# Substitutions in a minibinder against a histidine kinase-like ATPase domain

The target is a histidine kinase-like ATPase domain from the Bacteroidota/Chlorobiota group.

Target sequence: MKYNISIKAEKKNLKKVRTFLENIFAQMQVPEVERNQLILVVDEILANLIIHSAKSDMQKDIDISLSENAGEVTFEIYDYNSPYFDLTQHEDANLQDLKKQKRKGGMGLTLVKNIMDEVEVSYEDNTNIWRLQKKLPFLILKKSKNTYE

Starting binder sequence: SFESSVEILEEVLERPEDYDPKELFSTFLFAASIYRRLELDKDDEDYEESEDEVEEEMEKLIEIMRRFVKVLKKKSKEYYERAKNLFDMLLQ

Predicted structure:
């Protein structure tokens, strides 16, 4: 399964992506906890991309792809509007976000890394390509209660 | 909804012995995720929920997250340290 959405890099469009993902994850029967976490991961990445986008020039849309195969969910997020992003330089915090918003950038990426099994950023043709993967086994988190609803 | 999410979180905290440390940490991440979503939405000028209501919800989640950190401290040094680090970052 593969789903795509494109948005202008504006905060108001985060709600469009949230709704898009909510509908897909409901159809896939992803449990509420994992659904909310996966949607937040995309929100964090997009919010960072929007902050770092060119402010007054024409921008390209951000392309978001969601795919699922054998219980593994993969996000691909294409950022055409930012310089090379080196994920390894952000182990402690996003320095640009710390200078602008005291605590928010570092916490968001740290949260993404704790939620997702894999987080990669590659750079190709002036594009940062974020790839985020998580396995959703049938009994994720093995709660003492069965999943209801 | 915020209320149904809190019910899930508090149910886990009522019987933490029913869950292993990884499950407790994942549930802490759920609470942290809701808190972070409220932070992101609060800065949106089109967000219509009152700032006082959002701050009350965020304070409730801080209390819940603190309870998870305490539970994890008793169960796993590794997950405690990860949860504590995230919690401290949220409070700065």
């Amino acid at each position: 399964m593969k789903y795509n959405i494109s948005i202008k890099a504006e905060k108001k469009n985060l709600k469009k992506v949230r709704t898009f993902l909510e509908n897909i994850f409901a159809q896939m029967q992803v449990p509420e906890v994992e659904r909310n976490q996966l949607i937040l991961v995309v929100d964090e990445i997009l919010a960072n991309l929007i902050i770092h986008s060119a402010k007054s020039d024409m921008q390209k849309d951000i392309d978001i792809s969601l795919s699922e195969n054998a219980g593994e969910v993969t996000f691909e997020i294409y950022d055409y509007n930012s310089p090379y992003f080196d994920l390894t330089q952000h182990e402690d915090a996003n320095l640009q976000d710390l200078k602008k918003q005291k605590r928010k950038g570092g916490m968001g990426l740290t949260l993404v890394k704790n939620i997702m099994d894999e987080v990669e950023v590659s750079y190709e043709d002036n594009t940062n390509i974020w790839r985020l993967q998580k396995k959703l086994p049938f009994l994720i988190l093995k709660k003492s209660k069965n999943t209801y609803e | 909804s915020f209320e149904s999410s809190v019910e899930i979180l508090e149910e886990v905290l009522e019987r933490p012995e029913d869950y292993d440390p990884k499950e407790l940490f994942s549930t802490f991440l759920f609470a942290a995720s809701i808190y972070r979503r409220l932070e992101l939405d609060k800065d949106d000028e089109d967000y219509e929920e009152s700032e006082d209501e959002v701050e009350e919800e965020m304070e409730k989640l801080i209390e819940i997250m603190r309870r998870f950190v305490k539970v994890l401290k008793k169960k796993s040094k590794e997950y405690y340290e990860r949860a504590k680090n995230l919690f401290d970052m949220l409070l700065q």

All structures and binding effects here are computed rather than measured, and the predictions may be mistaken.

## Candidate 1: S26N

Ser26, in the binder's second helix, makes a backbone hydrogen bond to the target's Gln37. The S26N variant is likely to bind the target more avidly than the starting design. Asn26 keeps that bond and adds another to Gln37, probably because its amide reaches farther than a hydroxyl. Elsewhere, the binder's Ser5, Arg37 and Glu39 gain contacts with the target's Glu32, Arg18 and Lys104, respectively. S26N is carried forward as the running best.

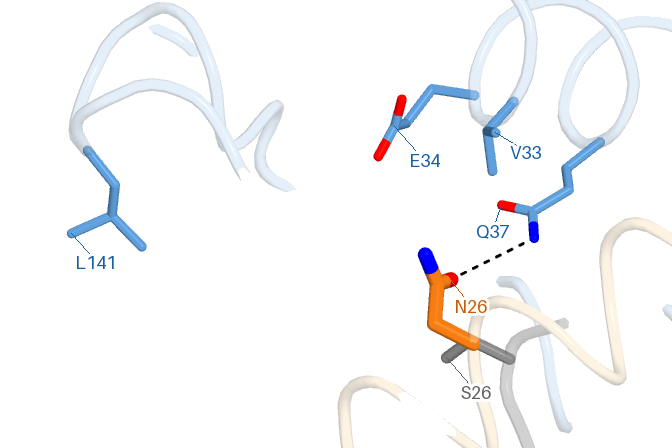
S26N near the target's Val33, Glu34 and Gln37, with the old side chain gray, the new one orange and target residues blue. Here and below, any dashes link polar atoms that lie close in one sampled model; the text goes by what most predictions agree on, which may be fewer bonds.

## Candidate 2: E23N

The binder's Glu23, also in helix 2, has no lasting contact with the target. In the E23N variant, predicted recognition of the target is poorer than in the running best. Asn23 makes no contact either, and the binder's Glu39 loses its salt bridge to the target's Lys104. Removing a charge may act indirectly, but the local contacts offer no explanation. Glu23 stays.

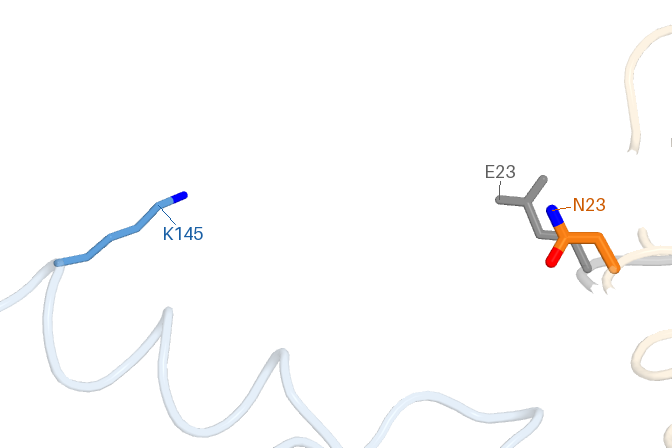
E23N and the target's Lys145.

## Candidate 3: A32F

Ala32, in binder helix 2, only grazes the target's Leu111. Introduced into this binder, A32F is a predicted setback for binding. The ring rests against the target's Met107 and Leu111, while the binder's Arg36 loses its own contact with Leu111. Phenylalanine suits a hydrophobic patch chemically, but here it seems to crowd a useful neighbor, and it is dropped.

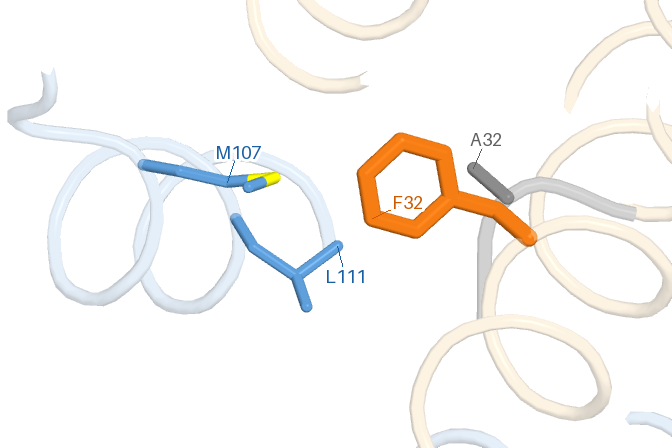
A32F beside the target's Met107 and Leu111.

## Candidate 4: T27V

Thr27, in binder helix 2, does not consistently touch the target. For T27V, the model expects binding to rise. Val27 also stays out of contact, but the adjacent Asn26 gains a hydrogen bond to the target's Glu34. Replacing a hydroxyl with a methyl group may settle this stretch of helix and position Asn26 better. The running best now carries S26N/T27V.

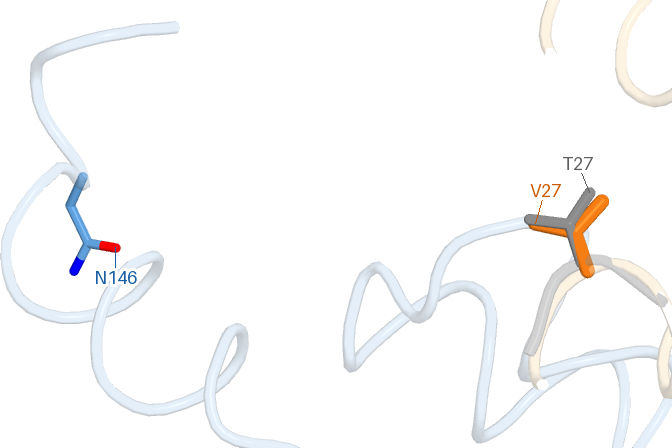
T27V and the target's Asn146.

## Candidate 5: S33E

Ser33, in binder helix 2, sits against the target's Leu40. Following S33E, the target is predicted to be bound far worse than by the running best. The model no longer places the binder with any confidence, so there are no new contacts to read. A plausible cause is that a larger, charged side chain cannot fit against leucine without an expensive loss of its surrounding water. Ser33 is retained.

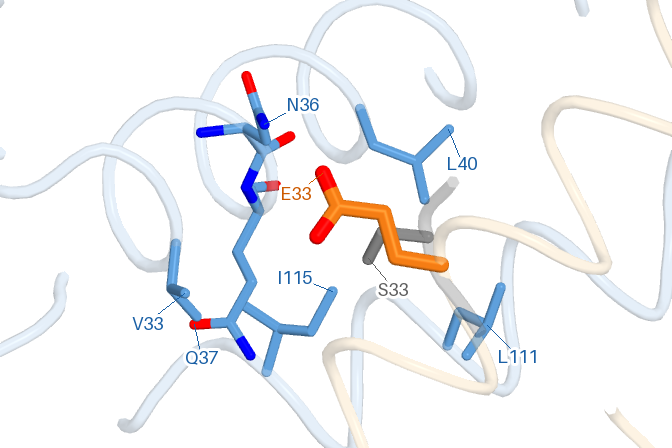
S33E among the target's Val33, Asn36, Gln37, Leu40, Leu111 and Ile115.

## Candidate 6: E39D

In the running best, the binder's Glu39, in helix 2, just brushes the target's Met107, and its earlier salt bridge is absent. E39D, when compared with the running best, produces equivalent predicted binding. The shorter Asp39 lightly touches the target's Lys104 instead. Trading one marginal contact for another apparently matters little, and the running best stands.

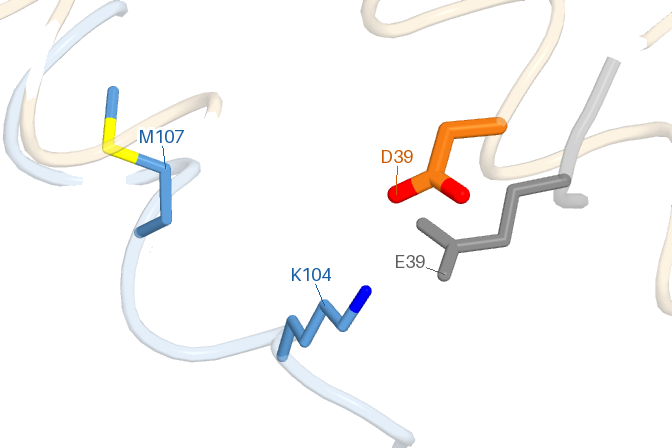
E39D near the target's Lys104 and Met107.

## Candidate 7: F30S

Phe30, in binder helix 2, lies across the target's Glu32, Val33 and Asn36. The F30S variant is likely to bind about as well as the running best. Ser30 still touches Val33 and hydrogen-bonds to its backbone and to Asn36. The binder's Ser5 gains bonds to Glu32 and Asn36, and its Ile34 meets Asn36. On this partly polar surface, hydrogen bonds appear to compensate for the missing ring. With no clear gain, Phe30 stays.

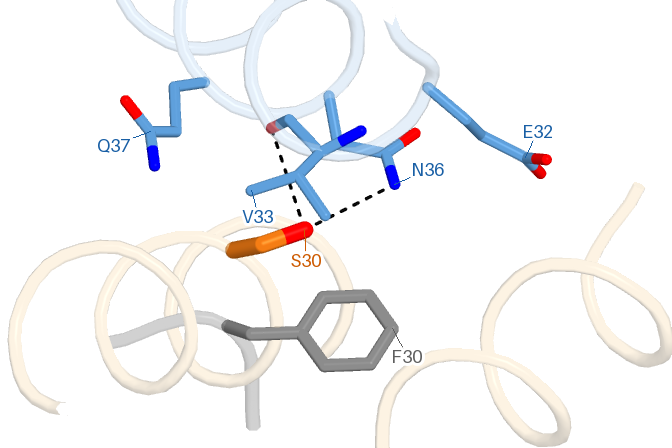
F30S with the target's Glu32, Val33, Asn36 and Gln37.

## Candidate 8: N26S

The binder's Asn26 hydrogen-bonds to the target's Glu34 and Gln37, and N26S restores the original serine with Val27 in place. In this variant, predicted recognition is poorer than in the running best. Only the backbone bond to Gln37 survives at this position, and the binder's Ser4 and Ile8 lose contact with the target's Glu32. The reversal suggests that the amide is useful whether threonine or valine follows it. Asn26 is kept.

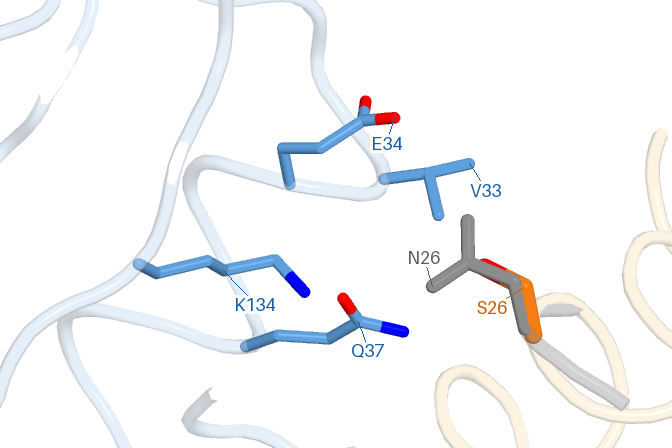
N26S near the target's Val33, Glu34, Gln37 and Lys134.

## Candidate 9: I8N

Ile8, in the binder's first helix, leans on the target's Glu32. Introduced into this binder, I8N is predicted to be a major setback for binding. Asn8 makes no lasting contact, the binder's Ser4 and Ser5 lose their bonds to Glu32, and Asn26 loses the target's Glu34. Isoleucine's nonpolar bulk probably holds helix 1 where those polar groups can meet their partners, so the binder keeps it.

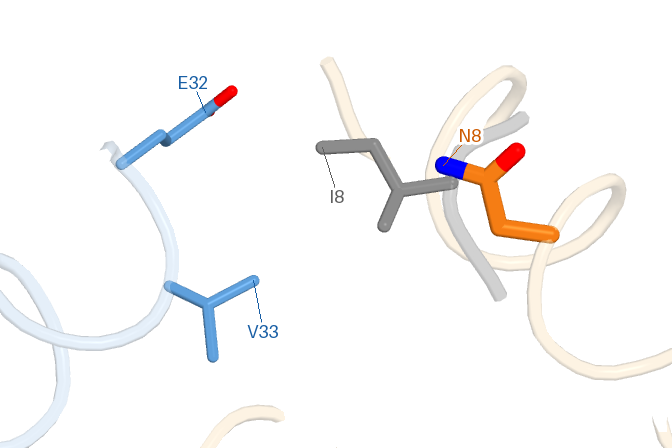
I8N beside the target's Glu32 and Val33.

## Candidate 10: E39W

E39W puts a large aromatic group where the binder's Glu39 skims the target's Met107. The model expects binding to hold. Trp39 lies against the target's Lys104 and the binder's Met89 reaches the target's Leu95, while the Ser4 bond to the target's Glu32 disappears. Since both aspartate and tryptophan are tolerated, position 39 is probably peripheral. The running best is unchanged.

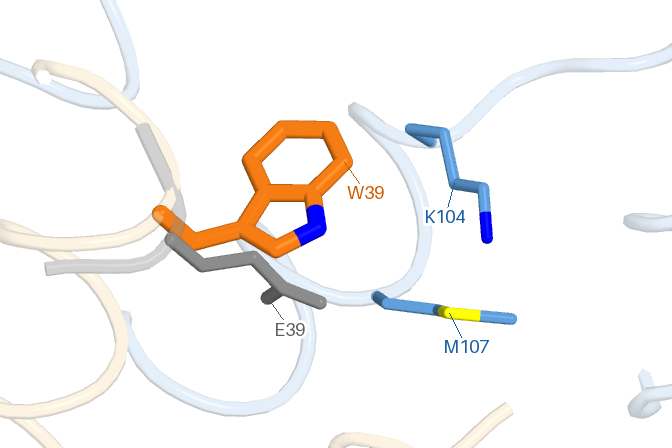
E39W near the target's Lys104 and Met107.

## Candidate 11: M89Y

Met89, in binder helix 4, nestles against the target's Leu98, Met107 and Thr110. Following M89Y, the target is expected to be bound about as well as by the running best. Of these partners Tyr89 keeps only Leu98, while the binder's Leu90 gains a backbone hydrogen bond to the target's Lys102. The gain may offset the losses, and Met89 remains.

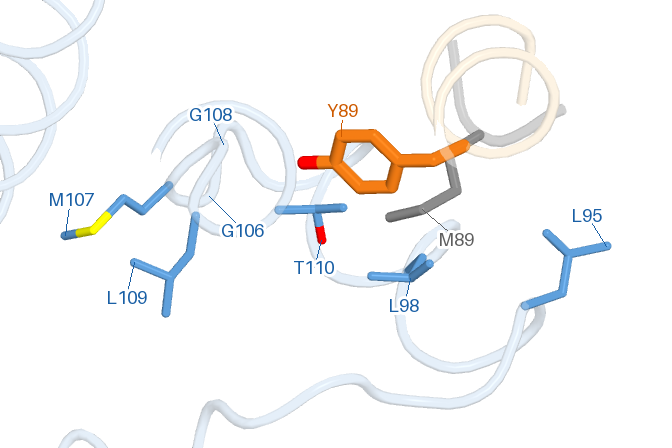
M89Y with nearby target residues, including Leu95, Leu98, Met107 and Thr110.

## Candidate 12: F30M

F30M places a flexible hydrophobic chain where the binder's Phe30 covers the target's Glu32, Val33 and Asn36. Compared with the running best, it produces looser predicted binding. Met30 touches only Val33, and the binder's Ser4 and Arg37 lose contacts with the target's Glu32 and Arg18. Methionine seems to supply neither the ring's broad coverage nor serine's compensating hydrogen bonds. It is not adopted.

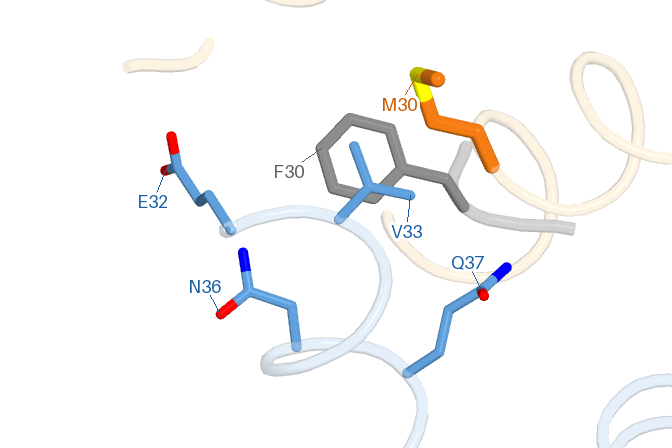
F30M with the target's Glu32, Val33, Asn36 and Gln37.

## Candidate 13: L9F

Leu9, in binder helix 1, makes no regular contact with the target. The L9F variant is likely to bind much less avidly than the running best. Phe9 does not reach the target either, yet the binder's Ser4, Ser5 and Ile8 all let go of the target's Glu32. The larger ring may disturb the binder's own packing and shift helix 1. Leu9 stays.

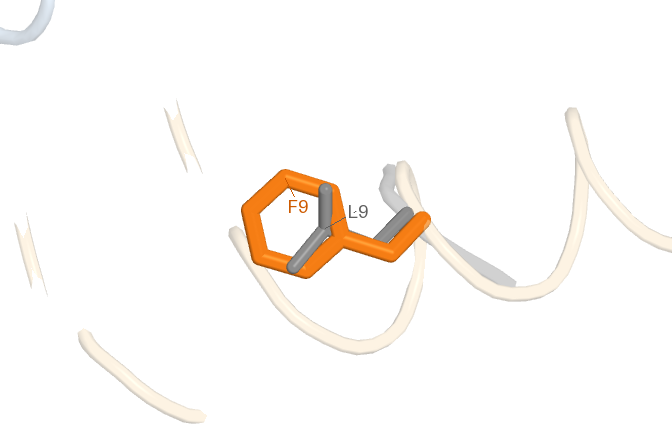
L9F, with the old binder superimposed on the new pose and no target residue close enough to draw.

## Candidate 14: M89T

M89T shortens the binder side chain that spans the target's Leu98, Met107 and Thr110. In this variant, predicted recognition is about equal to that of the running best. Thr89 retains only Met107, and the binder's Ser4 and Arg37 lose contacts with the target's Glu32 and Arg18. Together with the tyrosine result, this suggests that methionine's particular fit is dispensable here. The running best stands.

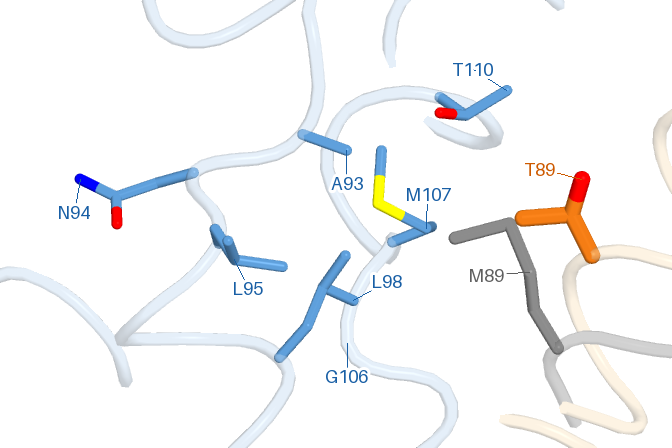
M89T with nearby target residues, including Leu95, Leu98, Met107 and Thr110.

## Candidate 15: A32F with Val27 present

The binder's Ala32 still only grazes the target's Leu111, and A32F is now made on S26N/T27V. In this binder, it is a large predicted setback for binding. Phe32 again meets the target's Met107 and Leu111. This time the binder's Arg36 stops packing against the target's Glu44, and Ser4 and Ile8 lose the target's Glu32. Arg36 is disturbed in both backgrounds, which supports crowding as the cause. Ala32 is retained.

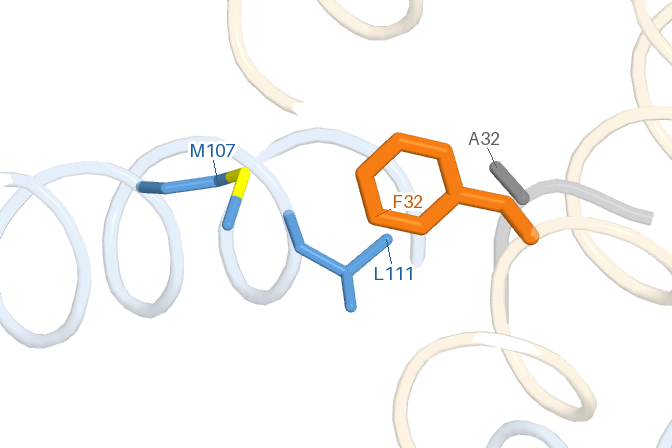
A32F in the Val27 background, beside the target's Met107 and Leu111.

## Candidate 16: R37L

The binder's Arg37, in helix 2, forms a salt bridge with the target's Asp43 and touches Leu40 and the like-charged Arg18. For R37L, the model expects binding to hold. Leu37 rests against Leu40 and Asp43. Losing the salt bridge is plausibly balanced by relief from the repulsion with Arg18. Arg37 stays.

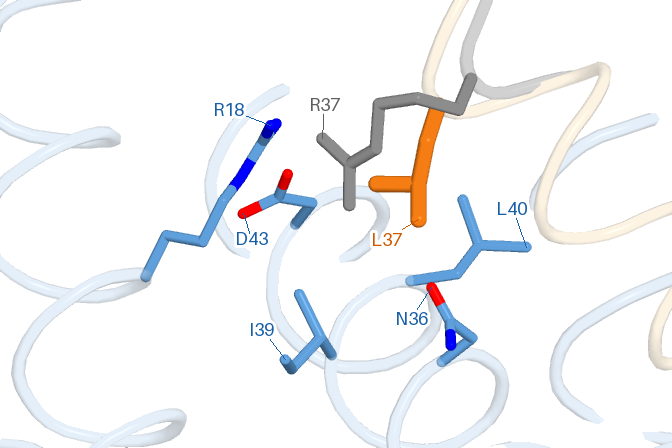
R37L among the target's Arg18, Asn36, Ile39, Leu40 and Asp43.

## Candidate 17: S5N

Ser5, in binder helix 1, hydrogen-bonds to the target's Glu32. Following S5N, the target is expected to be bound about as well as by the running best. Asn5 only brushes the target's Glu32 and Asn36, and the binder's Ser4 also loses its bond to Glu32. These hydrogen bonds therefore seem expendable, perhaps because water readily replaces them. Ser5 remains.

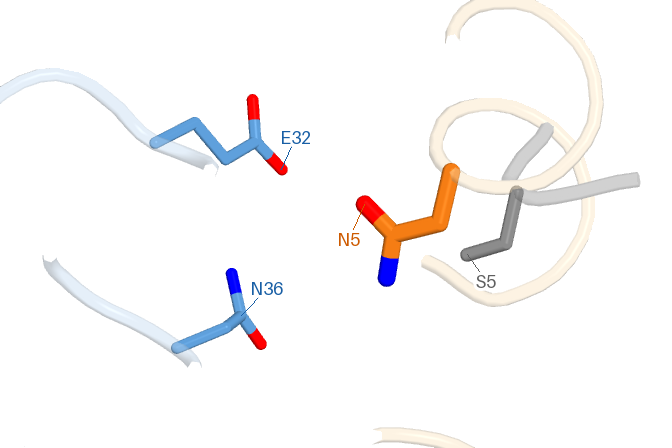
S5N beside the target's Glu32 and Asn36.

## Candidate 18: S5T

S5T adds a methyl group to the binder serine that bonds to the target's Glu32. Compared with the running best, it produces much looser predicted binding. Thr5 has no lasting contact, the binder's Ser4 and Ile8 lose Glu32, and Asn26 loses the target's Glu34. Because asparagine is tolerated, the missing serine bonds alone cannot explain this. Threonine's branch next to the backbone may displace helix 1, and it is not kept.

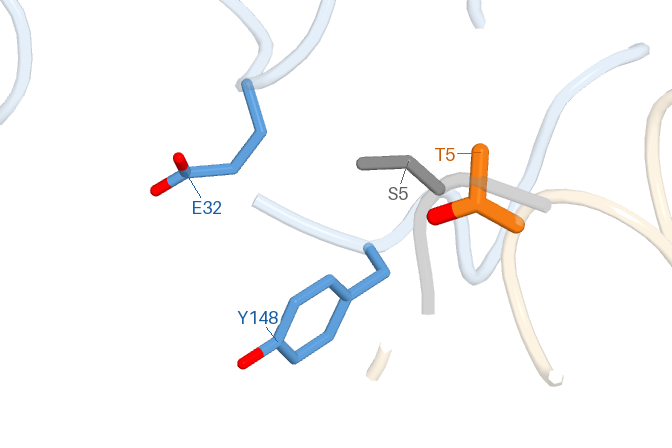
S5T with the target's Glu32 and Tyr148.

## The overall best: S26N/T27V

The best design carries S26N/T27V. It is predicted to bind far better than the starting design, and its interface is modelled with confidence.

Final binder sequence: SFESSVEILEEVLERPEDYDPKELFNVFLFAASIYRRLELDKDDEDYEESEDEVEEEMEKLIEIMRRFVKVLKKKSKEYYERAKNLFDMLLQ

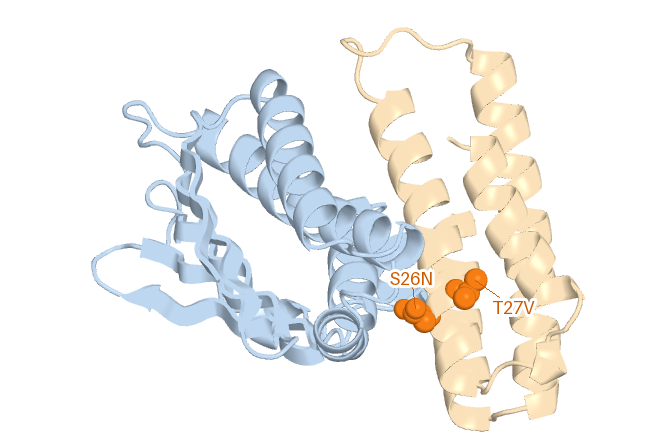
The whole final complex, with the target pale blue, the binder pale orange and the side chains that differ from the start as orange spheres.

## What this target wants from a binder

The predictions favor a binder whose helix 2 carries most of the interface. Asparagine at 26 supplies an amide for the target's Glu34 and Gln37, and valine at 27 appears to help indirectly. Small residues suit positions 32 and 33, beside the target's Leu111 and Leu40. Position 30 accepts a broad ring or a small hydrogen-bonding serine.

Other modelled contacts go untested by substitution. The binder's Arg36 and Asp41 form salt bridges with the target's Glu44 and Arg18, and Arg82 hydrogen-bonds to its Asn114. The binder's hydrophobic Phe25, Leu29, Leu86 and Leu90 together cover the target's Met107, Thr110, Leu111, Asn114 and Ile115.

In binder helix 1, the predictions favor isoleucine at 8, leucine at 9 and serine or asparagine at 5, probably to keep that helix seated by the target's Glu32. Positions 37, 39 and 89 tolerate the replacements tried, without a clear gain.

The predictions argue most strongly against glutamate at 33, phenylalanine at 9 or 32, asparagine at 8 and threonine at 5. They also disfavor methionine at 30, asparagine at 23 and a return to serine at 26.